The target is a VOC domain-containing protein from Chloroflexota, possibly a single domain of it, and the starting design is a helical minibinder of 82 residues.

Target sequence: MTDTAGLPRSAGAPEQLRRTVPLLQVNSISETLAYYVDALGFSVDFCWPSEGPAKWAMVSRAQVSFMFTIDLGTSSSRFIAEKGNGVVLYVMIDDVKALYSELVGRGAIIVQDVHEFGGREQFSVADVNGYVIAFSQEFR

Starting binder sequence: MEERVLTKKEMQKLFDEFAPYILEKIKENPDASAYDLVEEFLKEKGINVDDDGLDKFLEAAPLFFYAVKANIDMFEELLEEQ

Structure prediction before any mutation:
């Protein structure tokens, strides 16, 4: 078996890293899901429990997925008062201006309007928890 | 088993049942493989892992397992709220 570039697969251990799916702690699963669906155009894949207030959920749009868990603030894990501090989530997309226009029309919270960064167009939004998502033009 | 395509509602119900199942299995065998547990769970439900319509479940279930395993105390508390 060869990879996409036609090179022979290595005889050693294959590359095992696949992808990342962030698990974000949020203040309200229902409020977060409403925002991701309505403002960002995601779909809810699963929530748990399915009846009553959800405590965990997964959303996706195309190949991009996020998970959420409720931040109780009383667990042994550290409560995080400012969600996403020190993190920006980059999502690589094809048409930056088209997505920007869509998300503005949906009412997304824009943090940075479309601009060039490193020779690529990008913009960023915040979710209702304060997590910042940057949408940047895919590599050519 | 009969060839069939699970609806979104059926997949969500399956996921609801998966949560307490993996909590029990993690306690019994902390070294359990996420993918082996997903296959075992589906077999117990009479669902062939190769059936059409399982793509979203097969994507989400191992990720949920890892989220639970990394945060076992929190998820045990959340289950008790049910």
């Amino acid at each position: 078996m060869t990879d996409t570039a036609g090179l022979p697969r290595s005889a050693g251990a294959p590359e095992q890293l696949r992808r990342t799916v962030p698990l974000l702690q949020v203040n309200s699963i229902s409020e977060t899901l409403a925002y991701y669906v309505d403002a960002l155009g995601f779909s809810v894949d699963f929530c748990w429990p399915s009846e009553g207030p959800a405590k965990w959920a997964m959303v996706s749009r195309a190949q991009v997925s996020f998970m959420f868990t409720i931040d109780l603030g009383t667990s042994s894990s550290r409560f995080i008062a400012e969600k996403g501090n020190g993190v920006v989530l980059y999502v690589m997309i094809d048409d930056v201006k088209a997505l920007y226009s869509e998300l503005v029309g949906r009412g997304a919270i824009i943090v940075q309007d479309v601009h060039e960064f490193g020779g690529r167009e990008q913009f960023s939004v915040a979710d209702v928890n304060g997590y910042v998502i940057a949408f940047s033009q895919e590599f050519r | 088993m009969e060839e069939r395509v699970l609806t979104k509602k059926e997949m969500q119900k399956l996921f609801d049942e998966f949560a307490p199942y993996i909590l029990e299995k993690i306690k019994e065998n902390p070294d359990a493989s996420a993918y082996d547990l997903v296959e075992e769970f589906l077999k117990e439900k009479g669902i062939n892992v190769d059936d059409d319509g399982l793509d979203k479940f097969l994507e989400a279930a191992p990720l949920f397992f890892y989220a639970v395993k990394a945060n076992i105390d929190m998820f045990e508390e959340l289950l008790e709220e049910q």

All structures and binding effects here are computed estimates that only experiments could confirm.

The binder rests helices 1, 3 and 4 against the target's strands. Its Phe15, Phe57, Phe64 and Phe75 lie on an aromatic patch formed by target Phe46, Trp48 and Trp56. Binder Gln12 and Asp16 hydrogen-bond to the target's Cys47 backbone and Ser50, respectively, while binder Lys56, Glu59 and Glu81 form salt bridges with target Asp45, Arg19 and Lys55. Each variant is made from the running best and compared with it.

Problem. What does L78F, in helix 4, do to the starting design?

Solution. Predicted binding is essentially unchanged. Binder Leu78 touches target Trp48, Lys55 and Ile70, and the phenylalanine keeps only Trp48 and Lys55. Binder Met74 also loses target Thr69. The larger ring appears to offer no net gain here, and the starting design remains the running best.

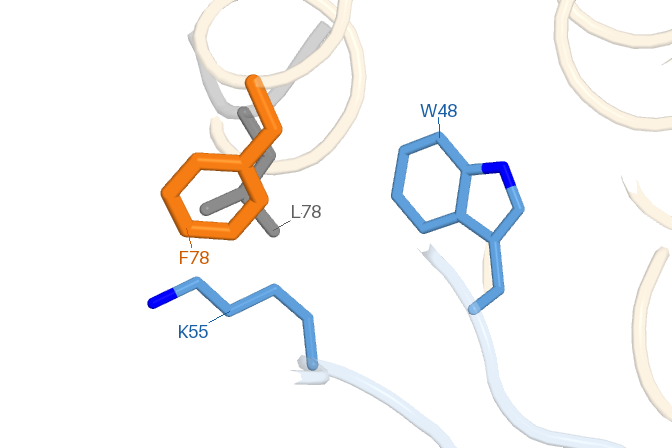
L78F beside target Trp48 and Lys55, with the old side chain gray, the new one orange and target residues blue. These views use one predicted model apiece and draw its polar contacts as dashes; the discussion ignores those that don't recur across predictions.

Problem. How does M74V, also in helix 4, fare?

Solution. Predicted binding is improved. Binder Met74 lies against target Thr69, whereas the shorter valine meets target Lys55. Binder Pro20 and Leu23 now reach target Trp48, and binder Asn71 hydrogen-bonds to target Gln25, though Asp16 and Leu79 of the binder lose contacts. The smaller side chain may let the helices settle differently. M74V is carried forward.

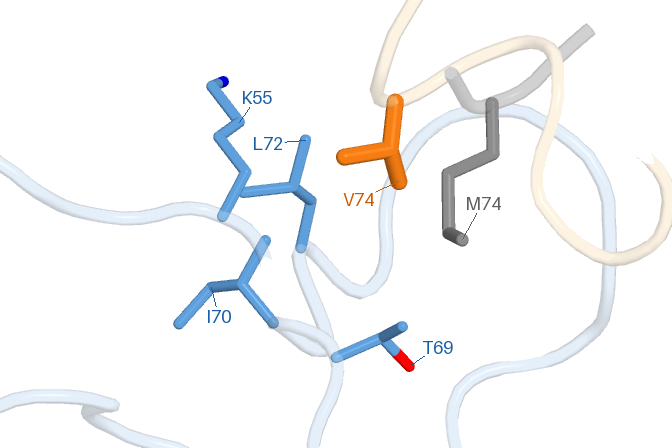
M74V with target Lys55, Thr69, Ile70 and Leu72.

Problem. With binder Val74 in place, what does L78F do?

Solution. This time predicted binding is stronger. The ring keeps the leucine's contacts with target Trp48 and Lys55 and adds Pro49, while binder Val74 gains target Ile70. Positions 74 and 78 are about one helical turn apart, so shrinking one plausibly lets a larger residue fit at the other. L78F joins the running best.

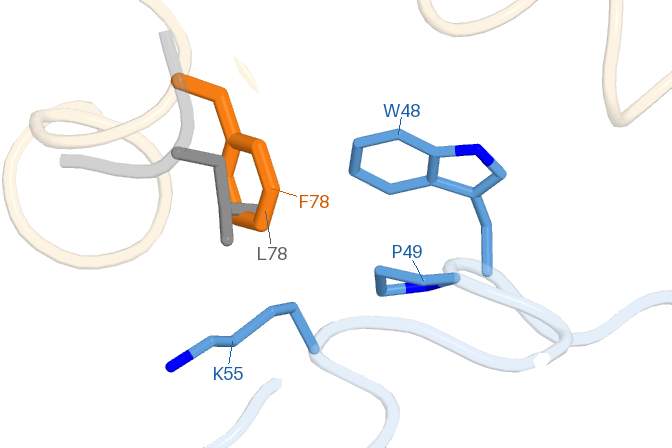
L78F with target Trp48, Pro49 and Lys55.

Problem. What follows from pairing K8I and D16L in helix 1?

Solution. Predicted binding is far weaker, and the binder cannot be placed reliably. In the running best, binder Lys8 hydrogen-bonds to the backbone of target Val44, and binder Asp16 to target Ser50. Hydrocarbon side chains can make neither bond, but this variant cannot show which swap matters more. Both are dropped.

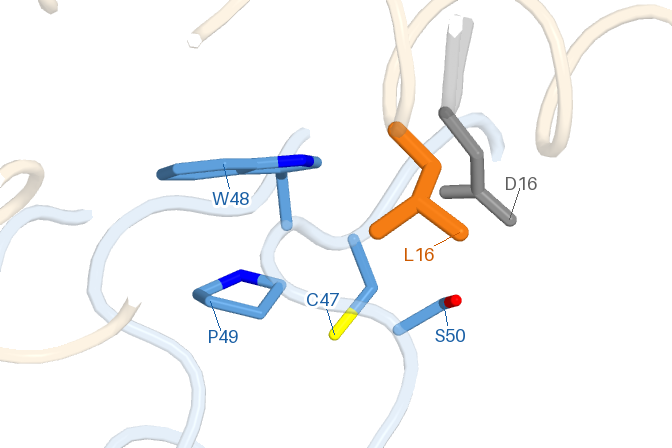
D16L with target Cys47, Trp48, Pro49 and Ser50.

Problem. What if the binder's position 16 loses its side chain, as in D16G?

Solution. Predicted binding is reduced. The hydrogen bond to target Ser50 disappears, and glycine only grazes target Trp48. Binder Gln12 shifts from the target's Cys47 backbone to that of Val44 and Asp45, suggesting that the aspartate helps hold helix 1 in position. Asp16 stays.

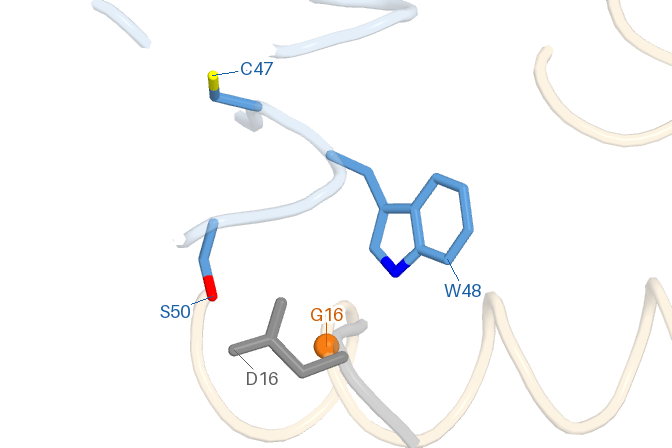
D16G with target Cys47, Trp48 and Ser50.

Problem. How does Q12E, an amide-to-acid swap in helix 1, turn out?

Solution. It is computed to be unfavorable. Like glutamine, the glutamate touches target Ser50 and bonds to the Cys47 backbone, and it adds target Phe46. However, binder Phe15 loses target Trp48 and Trp56, and binder Pro20 loses Trp48. That lost packing may outweigh new hydrogen bonds to target Ser50. Gln12 is retained.

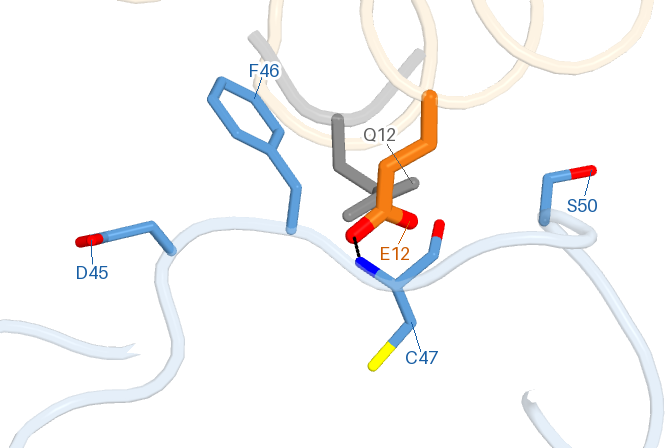
Q12E with target Asp45, Phe46, Cys47 and Ser50.

Problem. What is the effect of K8H, near the start of helix 1?

Solution. Predicted binding stays about level. The lysine's hydrogen bond to the backbone of target Val44 gives way to histidine resting against target Asp45. That bond therefore seems dispensable, and the running best keeps Lys8.

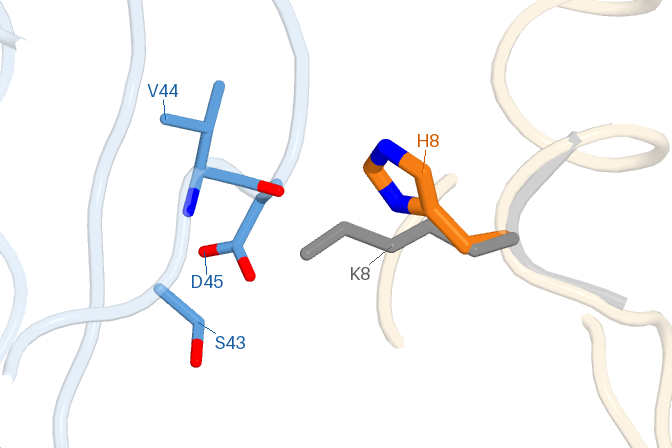
K8H with target Ser43, Val44 and Asp45.

Problem. What does D16I do on its own?

Solution. Predicted binding is sharply reduced, with no dependable placement of the binder. Isoleucine cannot reproduce the aspartate's hydrogen bond to target Ser50. Glycine also lacks that bond yet costs less, so hydrophobic bulk beside this loop probably adds a penalty, which would fit the leucine variant too. The swap is discarded.

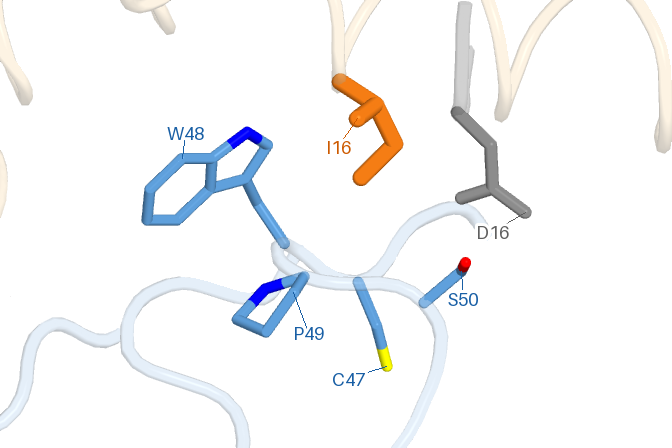
D16I with target Cys47, Trp48, Pro49 and Ser50.

Problem. How does the binder respond to A67R in helix 3?

Solution. Predicted binding is weaker. Binder Ala67 touches only target Leu23, while arginine also reaches target Leu72 and hydrogen-bonds to Thr69. Meanwhile, binder Pro20 and Leu23 leave target Trp48, and binder Val74 leaves target Lys55. Burying a long, charged side chain among leucines may cost more than the bond returns. The running best stands.

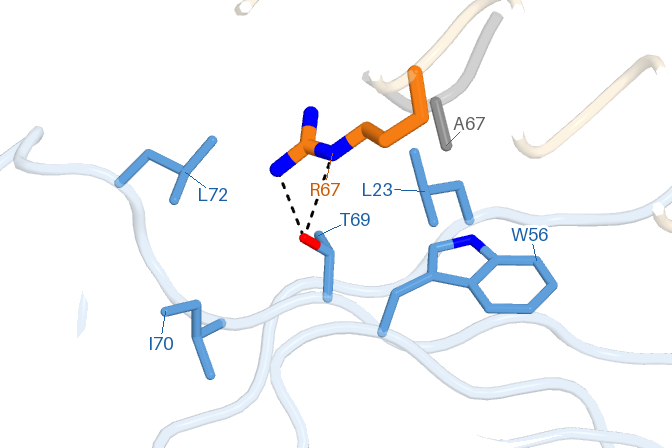
A67R with target Leu23, Trp56, Thr69, Ile70 and Leu72.

Problem. What happens when D51P and A67H, both in helix 3, come together?

Solution. The pair is computed to be favorable. Binder position 51 has no lasting target contact as either residue. His67 lies against target Trp56 and hydrogen-bonds to Thr69, and binder Phe78 gains target Ile70 and Leu72. Binder Pro20 and Leu23 again leave target Trp48, so that loss alone cannot explain the arginine result; binder Lys56 also loses its salt bridge. A compact polar ring may suit this site, and proline may steady the start of the helix, but their contributions cannot be separated. Both are carried forward.

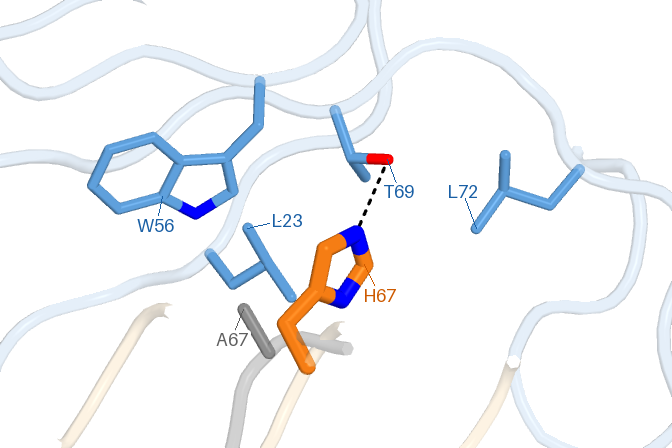
A67H with target Leu23, Trp56, Thr69 and Leu72.

Problem. What comes of F78D in helix 4?

Solution. Predicted binding is reduced. The aspartate still touches target Trp48 and forms a salt bridge with Lys55, but gives up target Ile70 and Leu72. Binder Asp73 gains a salt bridge too, with target Arg78. These charge pairs apparently cannot replace the ring's nonpolar packing, and the binder keeps Phe78.

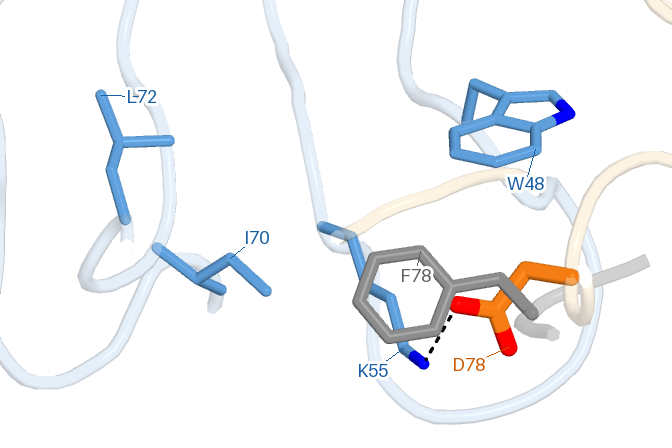
F78D with target Trp48, Lys55, Ile70 and Leu72.

Problem. Does L23I, in the binder's helix 1, make a difference?

Solution. Predicted binding is improved. Neither leucine nor isoleucine touches the target consistently in this design, so the contacts do not explain the gain. Packing within the binder is one possibility. L23I enters the running best.

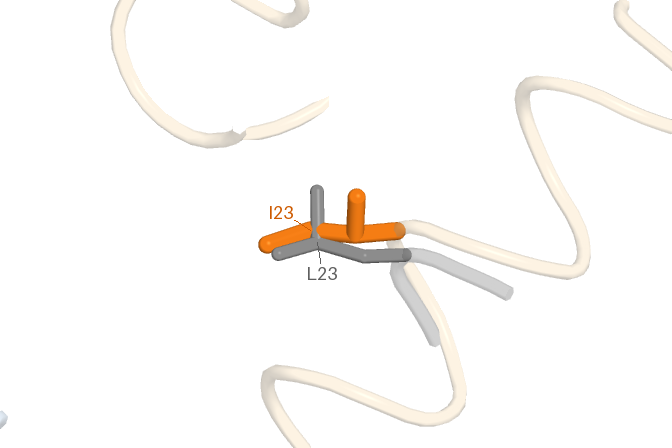
L23I, with no target residue near enough to draw.

Problem. What does shortening an acid in helix 3, through E59D, do?

Solution. Predicted binding is little changed. Aspartate preserves the salt bridge with target Arg19 but loses the glutamate's contact with target Met58. Charge seems to matter more than length here. The running best keeps Glu59.

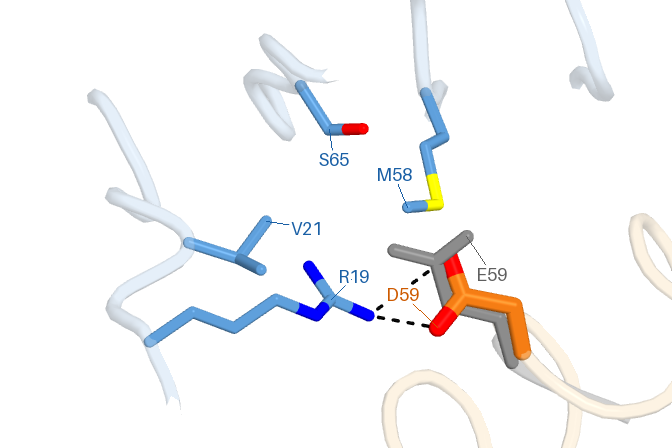
E59D with target Arg19, Val21, Met58 and Ser65.

Problem. How does P20N in helix 1 fare?

Solution. Predicted binding is weaker. Neither residue makes a persistent target contact. Binder Asp16 loses its bond to the backbone of target Ser50, while binder Glu59 and Leu79 gain contacts. Proline may shape the helix in a way that positions Asp16, though the contacts leave the cause uncertain. Pro20 stays.

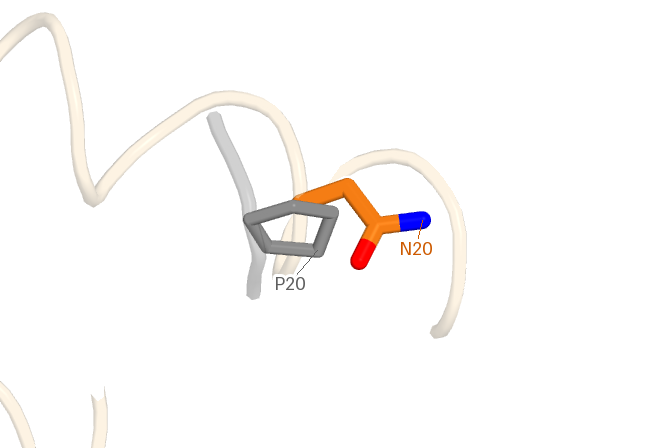
P20N, with no target residue near enough to draw.

Problem. What is the result of combining F78L and L79K in helix 4?

Solution. The combination is computed to be unfavorable. Leucine at binder position 78 holds target Trp48 and Lys55 but loses Ile70 and Leu72. Position 79 only brushes target Trp48, before and after. Losing the ring's reach is a plausible cause, though the lysine may contribute. Neither swap is kept.

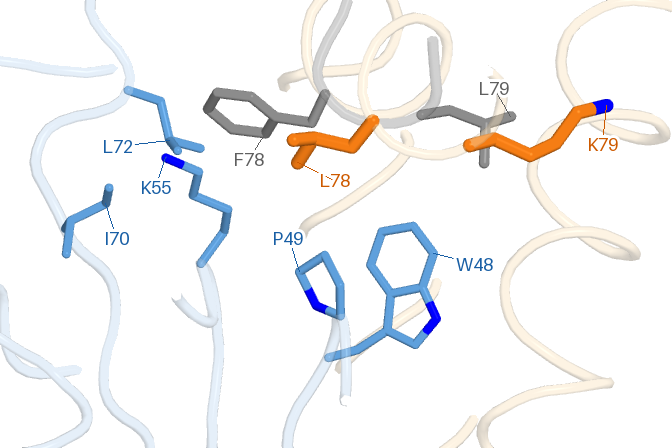
F78L and L79K with target Trp48, Pro49, Lys55, Ile70 and Leu72.

Problem. What does F64P do in helix 3?

Solution. Predicted binding is much weaker, and no trustworthy arrangement of the complex emerges. Binder Phe64 lies against target Trp48 and Trp56. Proline removes that aromatic surface and lacks the backbone NH needed within a helix, so it probably disturbs both packing and fold. It is not adopted.

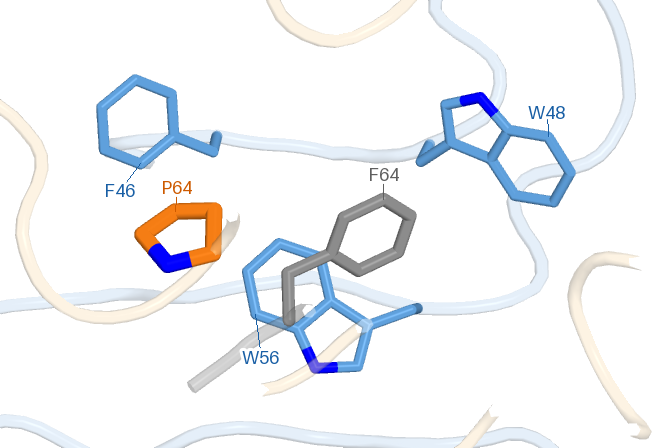
F64P with target Phe46, Trp48 and Trp56.

Problem. And what about F64L at the same position?

Solution. Predicted binding is reduced, though less than with proline. Leucine retains target Trp56 but loses Trp48, and binder Leu63, His67 and Phe78 each lose a contact. Leucine suits a helix, so the likely shortcoming is its failure to span both tryptophans. Phe64 remains.

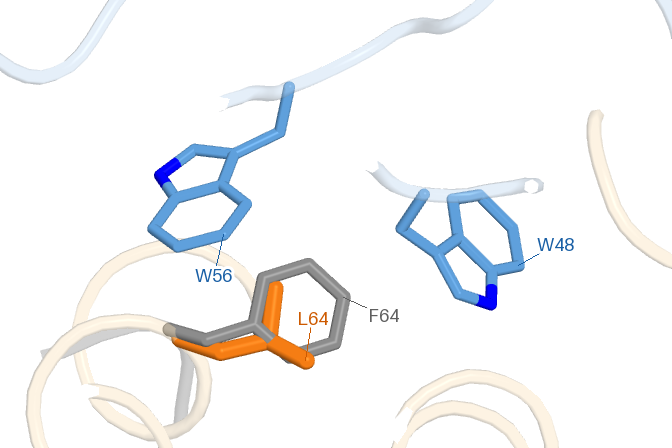
F64L with target Trp48 and Trp56.

Problem. What do Q12V in helix 1 and V74L in helix 4 do together?

Solution. Predicted binding is greatly reduced. Valine at binder position 12 loses the hydrogen bond to the target's Cys47 backbone and only skims Ser50. Binder Val74 lightly touches target Leu72 and Thr74, but leucine finds no stable contact, and binder Ala70 and Asn71 lose their bonds to target Ser76 and Thr74. Either swap could be responsible, and both are dropped.

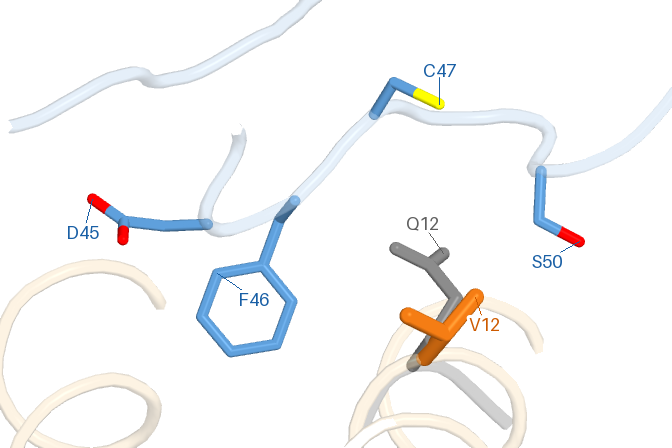
Q12V with target Asp45, Phe46, Cys47 and Ser50.

The best design overall carries L23I, D51P, A67H, M74V and L78F. Its interface is modelled with confidence, and its predicted binding is far stronger than the starting design's.

Final binder sequence: MEERVLTKKEMQKLFDEFAPYIIEKIKENPDASAYDLVEEFLKEKGINVDPDGLDKFLEAAPLFFYHVKANIDVFEEFLEEQ

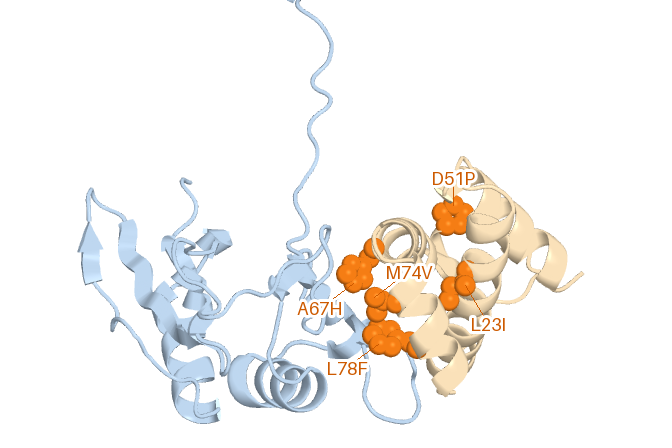
The final complex, with the target pale blue, the binder pale orange and side chains changed from the start as orange spheres.

The predictions favor a binder that covers target Phe46, Trp48 and Trp56 with aromatic rings, here from Phe15, Phe57, Phe64 and Phe75. Binder position 64 prefers phenylalanine, which spans both tryptophans. Phenylalanine is also favored at 78, reaching target Trp48, Lys55, Ile70 and Leu72, with its advantage appearing once position 74 is the small valine.

Around this core, the predictions favor glutamine at binder position 12 for the target's Cys47 backbone and aspartate at 16 for target Ser50. Either acid serves at 59, opposite target Arg19. Histidine at 67 meets target Trp56 and Thr69, although its computed benefit is seen only together with binder Pro51. Binder Pro20 and Ile23 are preferred despite having no steady target contact.

The predictions argue against hydrophobic bulk or glycine at binder position 16, an acid at 12 or 78, arginine at 67, and proline or leucine at 64. In these variants, a new hydrogen bond or salt bridge tends not to make up for lost packing against the target's nonpolar face.